User: The target is a STAS/SEC14 domain-containing protein from Sphingomonadaceae, possibly one domain of a longer chain. Target sequence: MFDAQFDPRRCRLHIRYTGFWSAHDAHAIVDRMRAALAGAAGPAARSFTLLDDLRDWPVQSQEVLEITRGFADLVRRAPVSLNAMIVPSALLRLQVGRTLHDLPNCSIFDTYEEADRWLAKVETVAT
The binder is an antibody Fv, with a heavy chain (HC) and a light chain (LC). Starting design: VH: EVQLVESGGGLVQPGGSLRLSCAASGYTDNLYDIHWVRQAPGKGLEWVGYNFLYDGTTNYNEKFKGRFTISSDKSKNTAYLQMNSLRAEDTAVYYCSRRALKGPRFYWGQGTLVTVSS VL: DIQMTQSPSSLSASVGDRVTITCRASQAIYFGLAWYQQKPGKAPKLLIYSADFLETGVPSRFSGSGSGTDFTLTISSLQPEDFATYYCQESYSYPLTFGQGTKVEIK

Folding the sequences together gives this model.
Amino acid sequence: MFDAQFDPRRCRLHIRYTGFWSAHDAHAIVDRMRAALAGAAGPAARSFTLLDDLRDWPVQSQEVLEITRGFADLVRRAPVSLNAMIVPSALLRLQVGRTLHDLPNCSIFDTYEEADRWLAKVETVAT
Amino acid sequence: EVQLVESGGGLVQPGGSLRLSCAASGYTDNLYDIHWVRQAPGKGLEWVGYNFLYDGTTNYNEKFKGRFTISSDKSKNTAYLQMNSLRAEDTAVYYCSRRALKGPRFYWGQGTLVTVSS
Amino acid sequence: DIQMTQSPSSLSASVGDRVTITCRASQAIYFGLAWYQQKPGKAPKLLIYSADFLETGVPSRFSGSGSGTDFTLTISSLQPEDFATYYCQESYSYPLTFGQGTKVEIK
């Protein structure tokens, strides 16, 4: 499962990753990721913060992990001002480390509260 | 806490080769990337590249690609910088550094001096 | 590649002075900037990360500001141990790049 929600008040894209993915699922989700990033930026390429929520994403097959390496390229091309990942699983942290080495501005957290506090520092609250 | 120690620096002739080591010790649970950065005497800092210790993935500054090779031995928590076809302008202190998980920031070893001279 | 331009290249100051060093990126790096202090014969030491976050154990007289392309390191009241060279570094994209440095000398 892939769920992307944009909060226009915070200018934050929150993406939830859940469940075990087939290679077919991962390929389909690449297009959904591209659309979510483009939608958050809008036509003016407005900057936004990105929250990658992996709390409910179990260890994936190597094929899925290889396909999801393409997410780093998508994020790098988007106007993401800060990127936070919630990865409480130590084993999953090692496996998503390929994405980390492609995104030098990405930070990893254990909890939603830590990640939220990190992103909130730079976010503009809409009135 | 992780400690990084560089070694293998020294005097080498132009056209020669040298291999540097970066050994990590202490708590290495959050050690993923080892980066190489150099500083010529009296000059600024220049990023050479990194190695991802988990799977050996490397990334290079294009300036050094072909002459320099970054590798690692995960069983020893050690990264290597193999430098070939050395030139006088490669004279520098070579640092290794690690990237923290929270915030894009780096912690450095003490460096090893490489001198390329006749 | 991103170019980082620091100014000034050097400055002279007295203990107690307010010191300001600037860094400009050639393209948007948002908050992907760190500041380092380096003393002769020593490795660079992290002061500020993500533009304005103070590293643990760094005195509160150091502060960072800015976003996008224009960034500032401020030392509110210069101390004897603060005479050093300061570098900014972008951590937004590879290759990682550094400013050319600012040497802070005693007046």
What does the site look like, and where do the outcomes come from?

Model: The site combines helix residues (R93, L94, R98, H101, W118, K121, V122), strand residues (S81, L82, S107, I108) and loop residues (P104, N105, D110). It offers positive charge, greasy patches and exposed backbone. Structures and outcomes alike are computed from modelled interfaces, not measured in the lab. Binder numbers simply run along each chain.

User: The first design has HC F52Y and T57S, both in CDR-H2, with LC G32I in CDR-L1 and S93K in CDR-L3. F52 lies on the target's G97 and R98, S93 grazes P104, and the other two touch nothing steadily. I would like to ask, if you don't mind, whether this is bad news for binding.

Model: No, it's good news: binding is predicted to be better, and all four edits carry forward. Y52 still covers G97 and R98, reaches H101, and its side chain hydrogen-bonds to the backbone of L94. S57 now meets R98, and I32 meets L82 and W118. K93 only grazes P104. The added hydroxyl at 52 probably helps, but the edits came together, so none can take the credit.

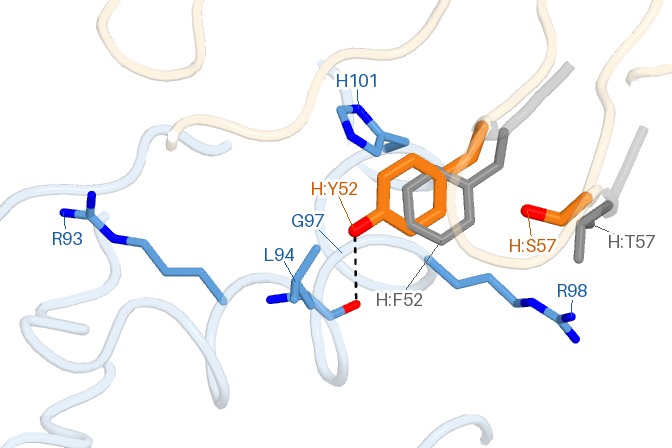
HC F52Y and T57S near the target's R93, L94, G97, R98 and H101, with old side chains gray, new ones orange and target residues blue. Only one of the repeated predictions is pictured each time, with dashes for its possible hydrogen bonds; the text counts only contacts that most of the models share.

User: Next come HC Y54V and D55W in CDR-H2, with LC Y30T and I32Y in CDR-L1. Y54 sits on L94, D55 forms a salt bridge with R98, Y30 touches S81 and V122, and I32 touches L82 and W118. Is binding tightened or loosened?

Model: Loosened, by the look of it, and the predicted drop is large. The current lead stays. The model settles on no trustworthy placement, so the new contacts can't be read. One inference is that T30 is too small to replace Y30 against S81 and V122.

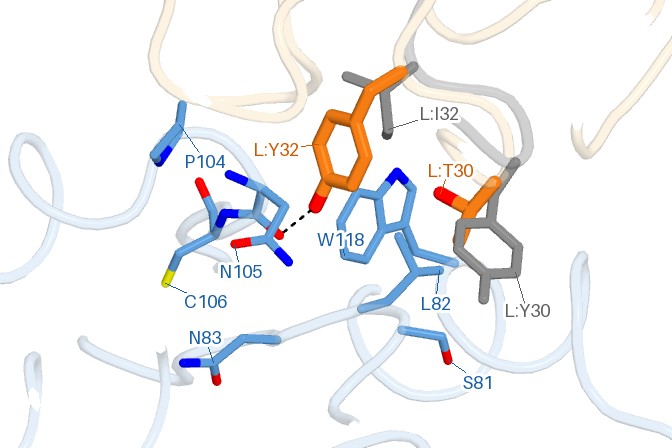
LC Y30T and I32Y near the target's S81, L82, N83, P104, N105, C106 and W118.

User: Take HC Y54W in CDR-H2 and K102I in CDR-H3. Y54 sits on L94; K102 touches F109 and forms salt bridges with D110 and E114. Would this design bind better or worse than the current lead?

Model: Worse, according to the prediction, so neither edit is kept. W54 still covers L94, and I102 still touches F109 but has no charge to pair with D110 and E114. That lost pairing is the likelier reason.

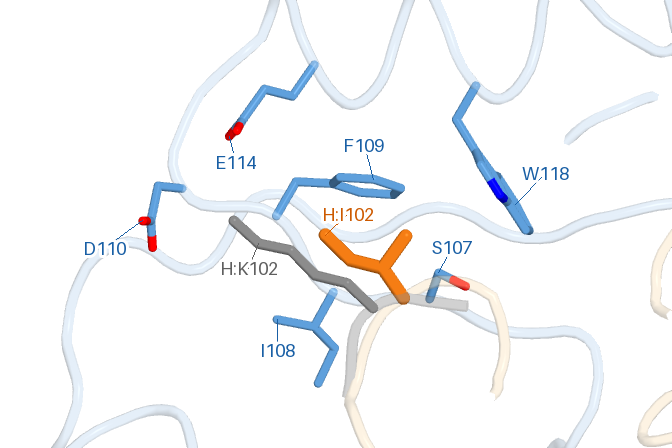
HC K102I near the target's S107, I108, F109, D110, E114 and W118.

User: Now HC R99Q in CDR-H3 and LC F31Y in CDR-L1. R99 hydrogen-bonds to H101, and F31 lies across L82, W118, K121 and V122. Is this bad news for binding?

Model: Yes, bad news: the predicted loss is large, and the lead is unchanged. The modelled placement is too uncertain to read contacts from. Y31 would bring a polar hydroxyl to a mostly greasy patch, which may be part of the trouble.

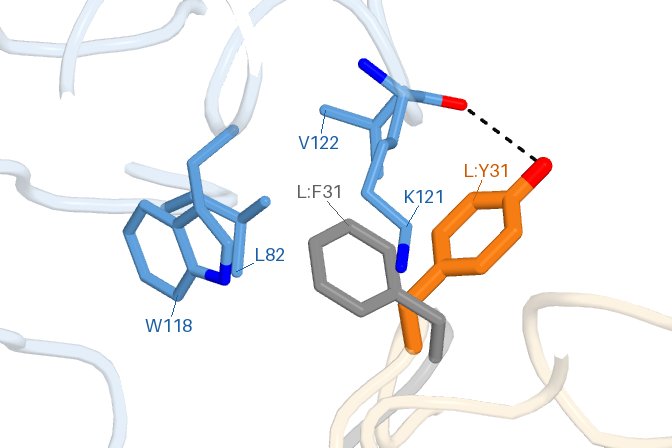
LC F31Y near the target's L82, W118, K121 and V122.

User: The next design carries HC Y52S in CDR-H2, HC R99H in CDR-H3 and LC Y30I in CDR-L1. Y52 covers G97, R98 and H101 and hydrogen-bonds to the L94 backbone; R99 hydrogen-bonds to H101; Y30 touches S81 and V122. Is binding tightened or loosened?

Model: Loosened, by a wide margin in the prediction, so the lead stands. Again there is no reliable placement. A small S52 could hardly cover the surface that Y52 does, though three edits changed at once.

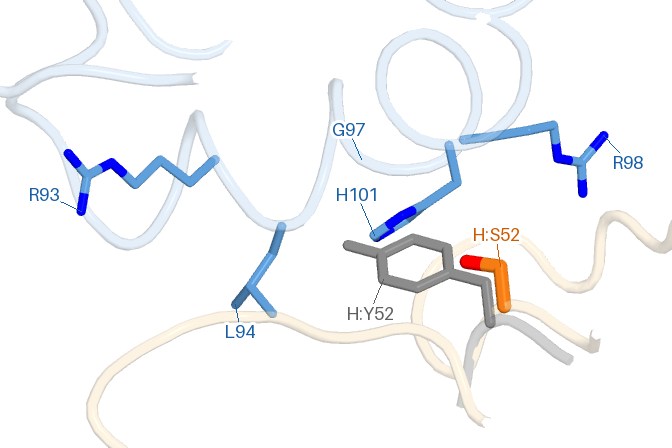
HC Y52S, with the variant laid onto the earlier design's pose, near the target's R93, L94, G97, R98 and H101.

User: What about HC D33A in CDR-H1 and LC S91H in CDR-L3? D33 touches and hydrogen-bonds to H101, while S91 only grazes P104 and N105. Does this design bind better or worse than the current lead?

Model: Better, it is predicted, and both edits carry forward. A33 still touches H101, and H91 still only grazes its neighbors. Elsewhere, the backbone of HC L31 gains a hydrogen bond to H101, and the R99 side chain gains one to the C106 backbone, while LC Y92 leaves L82. Perhaps a small neutral residue at 33 spares the cost of burying a charge, but the two edits aren't separated.

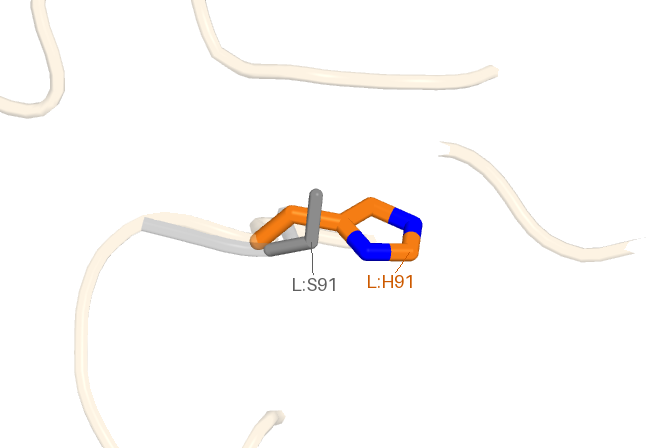
LC S91H, with no target residue close enough to be drawn.

User: Next are HC Y52F in CDR-H2, HC A100G in CDR-H3 and LC K93L in CDR-L3. Y52 has the contacts described before, A100 has no steady contact, and K93 grazes P104. Is this bad news for binding?

Model: Yes, and the expected loss is large, so none of the three is adopted. F52 keeps R98 and H101 but loses G97 and the hydrogen bond to the L94 backbone. G100 and L93 change little directly. The missing hydroxyl at 52 is a plausible reason. The L31 backbone also loses its hydrogen bond to H101, and A33 its contact there.

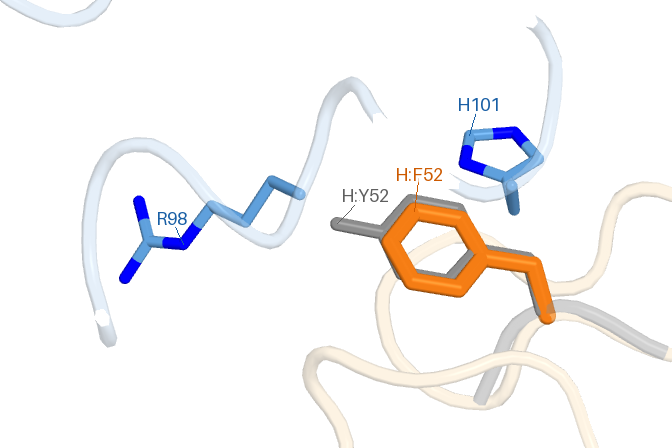
HC Y52F, with the old binder laid onto the new pose, near the target's R98 and H101.

User: Consider HC D29V in CDR-H1, HC Y54D and D55W in CDR-H2, and LC F31I in CDR-L1. D29 grazes L94, Y54 sits on L94, D55 forms salt bridges with R69 and R98, and F31 covers L82, W118, K121 and V122. Is binding tightened or loosened?

Model: Seemingly neither: it is predicted to be about the same, and the lead is retained. V29 and D54 make no steady contact. W55 lies on R69 and R98 and hydrogen-bonds to D102, while I31 keeps all of F31's contacts except W118. The new contacts of W55 may offset the losses.

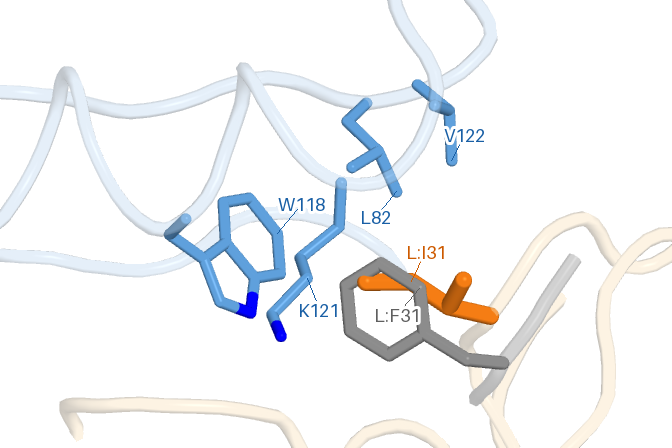
LC F31I near the target's L82, W118, K121 and V122.

User: Then HC L31W in CDR-H1, with LC K93E and Y94I in CDR-L3. L31 touches R93 and L94, and its backbone hydrogen-bonds to H101. K93 grazes P104; Y94 touches D102 and P104, and its side chain hydrogen-bonds to the H101 backbone. Better or worse than the current lead?

Model: Worse, and by a large predicted margin; the lead doesn't change. None of the three new residues keeps a steady contact, and K102 loses its salt bridge with E114. I94 has no polar side-chain group to replace Y94's hydrogen bond, a likely part of the cost.

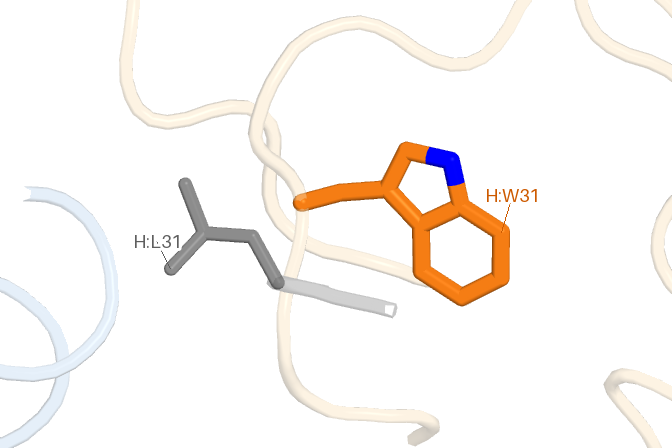
HC L31W, with the old binder laid onto the new pose and no target residue close enough to be drawn.

User: Now HC Y50N in CDR-H2, HC L101H in CDR-H3 and LC Y92I in CDR-L3. Y50 touches H101 and hydrogen-bonds to D102 and to the backbone of H101 and D102. L101 pairs backbone to backbone with I108. Y92 touches S81 and N105 and hydrogen-bonds to the S81 backbone. Is this bad news for binding?

Model: Yes, very bad news in the prediction, and the lead remains. No placement is dependable enough to describe. I92 could not make Y92's side-chain hydrogen bond, but any of the three edits might be responsible.

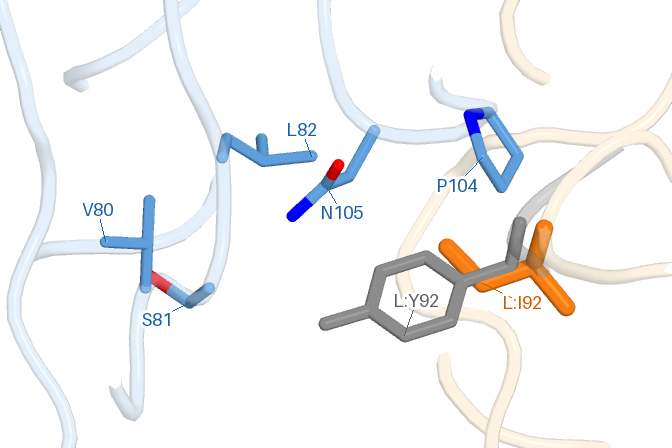
LC Y92I near the target's V80, S81, L82, P104 and N105.

User: The next edits are HC N30G in CDR-H1, HC A100S in CDR-H3 and LC H91M in CDR-L3. N30 grazes L94, A100 touches nothing steadily, and H91 grazes P104 and N105. Is binding tightened or loosened?

Model: Tightened, by the look of the prediction, and all three edits join the lead. Their own contacts hardly change: G30 grazes L94, S100 touches nothing steadily, and M91 grazes P104. Nearby, R99 now lies on P104 and hydrogen-bonds to its backbone, and L101 meets L100, while Y50 loses its bond to D102. These mixed shifts don't clearly explain the gain.

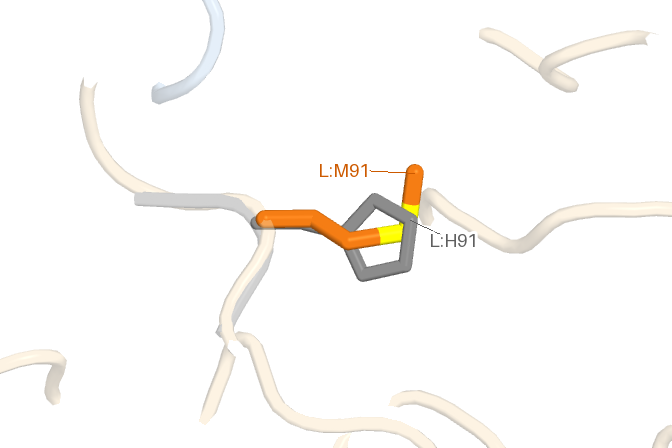
LC H91M, with no target residue close enough to be drawn.

User: Try LC Y30H in CDR-L1 and M91K in CDR-L3. Y30 touches S81 and V122, and M91 grazes P104. Would this design be better or worse than the current lead?

Model: Worse, with a large predicted loss, so both edits are dropped. H30 keeps both of Y30's contacts, and K91 grazes P104 and N105. HC D55 loses its salt bridge with R98, yet Y50 and R99 gain hydrogen bonds. The contacts don't account for so large a drop.

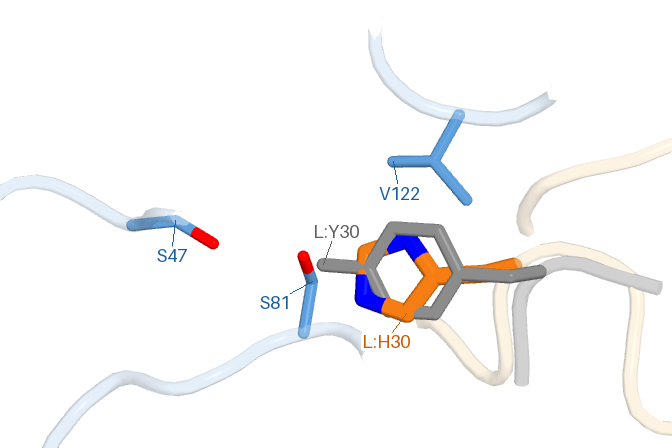
LC Y30H near the target's S47, S81 and V122.

User: Next, HC K102G in CDR-H3 with LC F31L and I32F in CDR-L1. K102 touches I108 and forms a salt bridge with D110, though it also sits near the like-charged R93. F31 covers L82, W118, K121 and V122; I32 touches L82. Is this bad news for binding?

Model: Yes, the prediction is much worse, and the lead holds. G102 makes only backbone hydrogen bonds, to S107 and I108. L31 keeps only V122, while F32 touches L82, N105 and W118. The greasy cover lost at LC 31 and the charge lost at HC 102 may both matter.

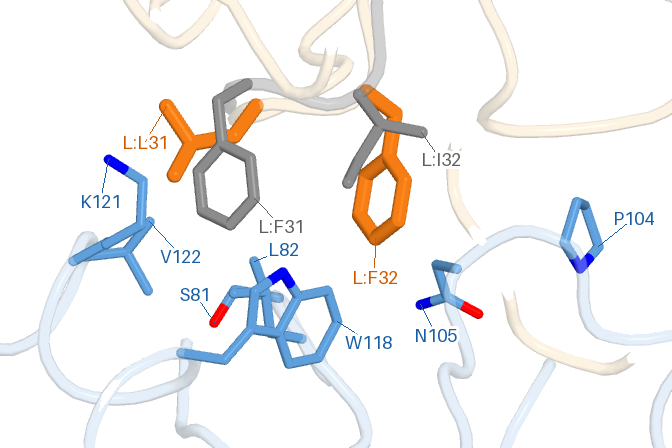
LC F31L and I32F near the target's S81, L82, P104, N105, W118, K121 and V122.

User: Now HC D29N and L31V in CDR-H1, HC Y52T in CDR-H2 and LC M91T in CDR-L3. D29 grazes L94, L31 touches R93 and hydrogen-bonds to H101 through its backbone, Y52 keeps its usual contacts, and M91 grazes P104. Is binding tightened or loosened?

Model: Loosened, and heavily so in the prediction; nothing is carried forward. V31 and T52 make no steady contact, while N29 and T91 only graze the target. Y54 and S57 also lose their contacts with L94 and R98. The shorter side chains at 31 and 52 probably leave surface uncovered.

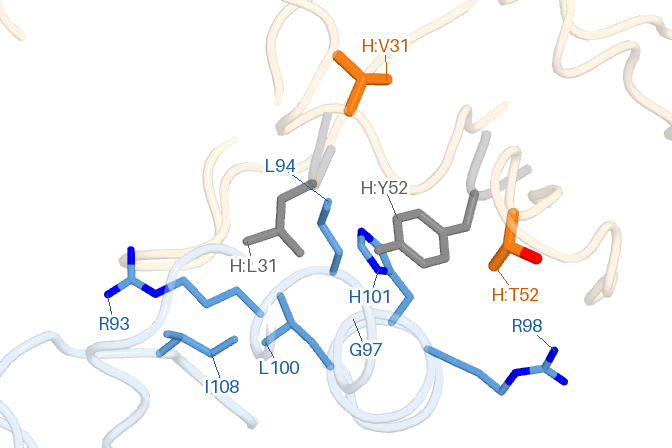
HC L31V and Y52T near the target's R93, L94, G97, R98, L100, H101 and I108.

User: Consider HC A33T in CDR-H1, HC D55R in CDR-H2, LC F31Y in CDR-L1 and LC K93W in CDR-L3. A33 touches H101, D55 pairs with R98, F31 covers its four residues, and K93 grazes P104. Better or worse than the current lead?

Model: Worse, by a large computed margin, so the lead is kept. T33 merely grazes H101, and W93 touches nothing steadily. Y31 hydrogen-bonds to the K121 backbone but loses L82 and W118. R55 lies on R98 and near R69, where its positive charge is probably unwelcome.

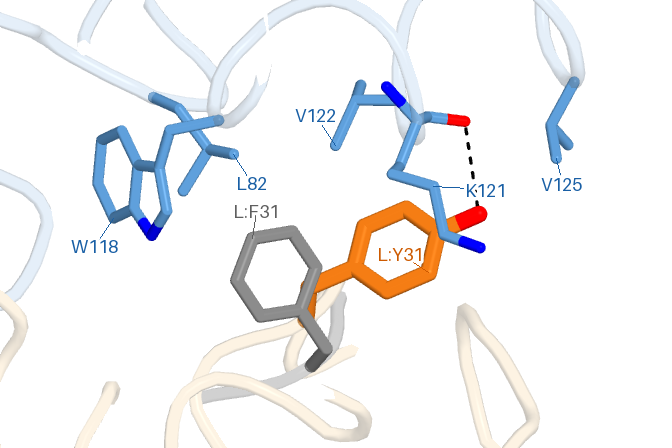
LC F31Y near the target's L82, W118, K121, V122 and V125.

User: Next are HC L31N in CDR-H1, HC D55Q in CDR-H2, LC Y30Q in CDR-L1 and LC M91D in CDR-L3. L31 touches R93, with its backbone bonded to H101; D55 pairs with R98; Y30 touches S81 and V122; M91 grazes P104. Is this bad news for binding?

Model: Yes, the expected loss is large, and the lead stays in place. The new contacts can't be trusted, as the placement is unsure. Q30 gives up the aromatic ring that lay against S81 and V122, one possible cause among four edits.

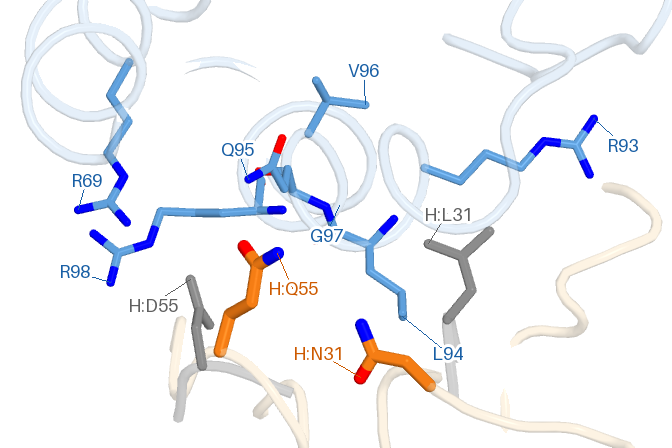
HC L31N and D55Q, with the variant laid onto the earlier design's pose, near the target's R69, R93, L94, Q95, V96, G97 and R98.

User: And HC S57P in CDR-H2, HC L101I in CDR-H3 and LC D52E in CDR-L2? S57 touches R98, and D52 has no steady contact. L101 touches L100, H101 and I108, and its backbone bonds to S107 and I108. Is binding tightened or loosened?

Model: Loosened, with a large predicted drop, so these edits are left out. P57 keeps R98, and E52 even gains a salt bridge with K121. I101 loses L100 and the backbone pairing with I108, and Y52 loses its bond to the L94 backbone. Isoleucine's branching close to the backbone may disturb that pairing, though the edits aren't separated.

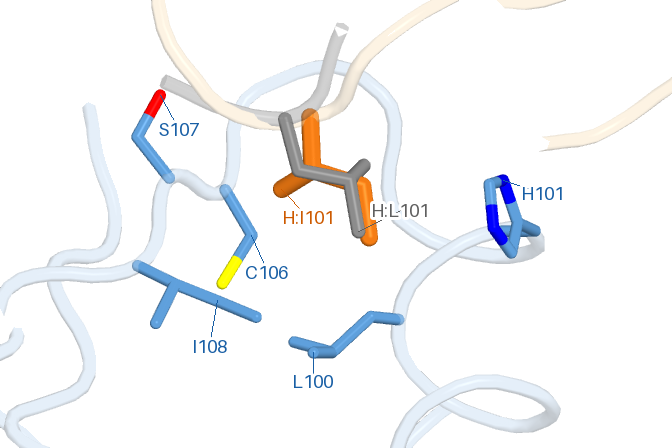
HC L101I near the target's L100, H101, C106, S107 and I108.

User: So which design is the overall best?

Model: The lead formed by HC N30G, A100S and LC H91M, on top of the earlier accepted edits. It is predicted to bind far better than the start. Final design: VH: EVQLVESGGGLVQPGGSLRLSCAASGYTDGLYAIHWVRQAPGKGLEWVGYNYLYDGSTNYNEKFKGRFTISSDKSKNTAYLQMNSLRAEDTAVYYCSRRSLKGPRFYWGQGTLVTVSS VL: DIQMTQSPSSLSASVGDRVTITCRASQAIYFILAWYQQKPGKAPKLLIYSADFLETGVPSRFSGSGSGTDFTLTISSLQPEDFATYYCQEMYKYPLTFGQGTKVEIK

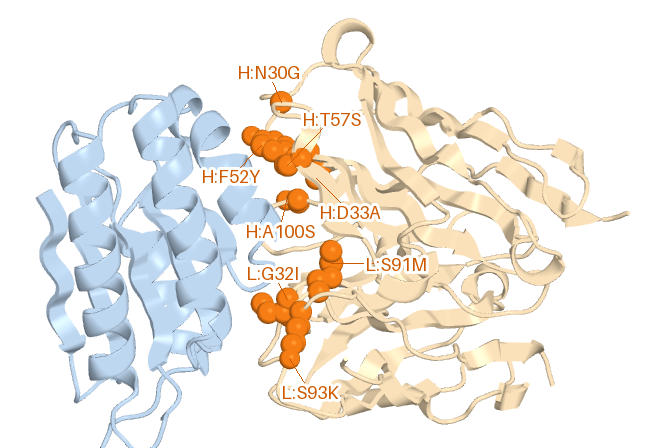
The whole final complex, with the target pale blue, the binder pale orange and the side chains that differ from the start as orange spheres.

User: What does this target want from a binder?

Model: The predictions favor these choices, with the caution that every design combined edits.

On HC, keep Y52: its ring covers G97, R98 and H101, and its hydroxyl suits the L94 backbone. Designs with S, F or T there all fare far worse. Keep R99 beside P104 and L101 against L100, H101 and I108. Position 33 seems to suit a small, neutral residue, and 102 a positive one that can pair with D110. Position 55 suits a negative charge facing R98; W appears tolerable, but avoid another positive charge. Position 54 looks more forgiving.

On LC, keep F31 as a greasy cover for L82, W118 and V122. I may be tolerated, while designs with Y or L fare far worse. Keep Y30, since designs with T, I, H or Q all fall far behind, and I32 against L82. Tyrosines at HC 50 and LC 92 and 94 combine ring contact with hydrogen bonds, though each was changed only once. M91 belongs to the best design, but it only grazes the target, so its own value is unclear.

In short, favor aromatic and greasy cover, tyrosine hydroxyls near exposed backbone, and charges opposite to the target's. Avoid short side chains where broad cover is needed, and polar groups in the greasy patch around W118.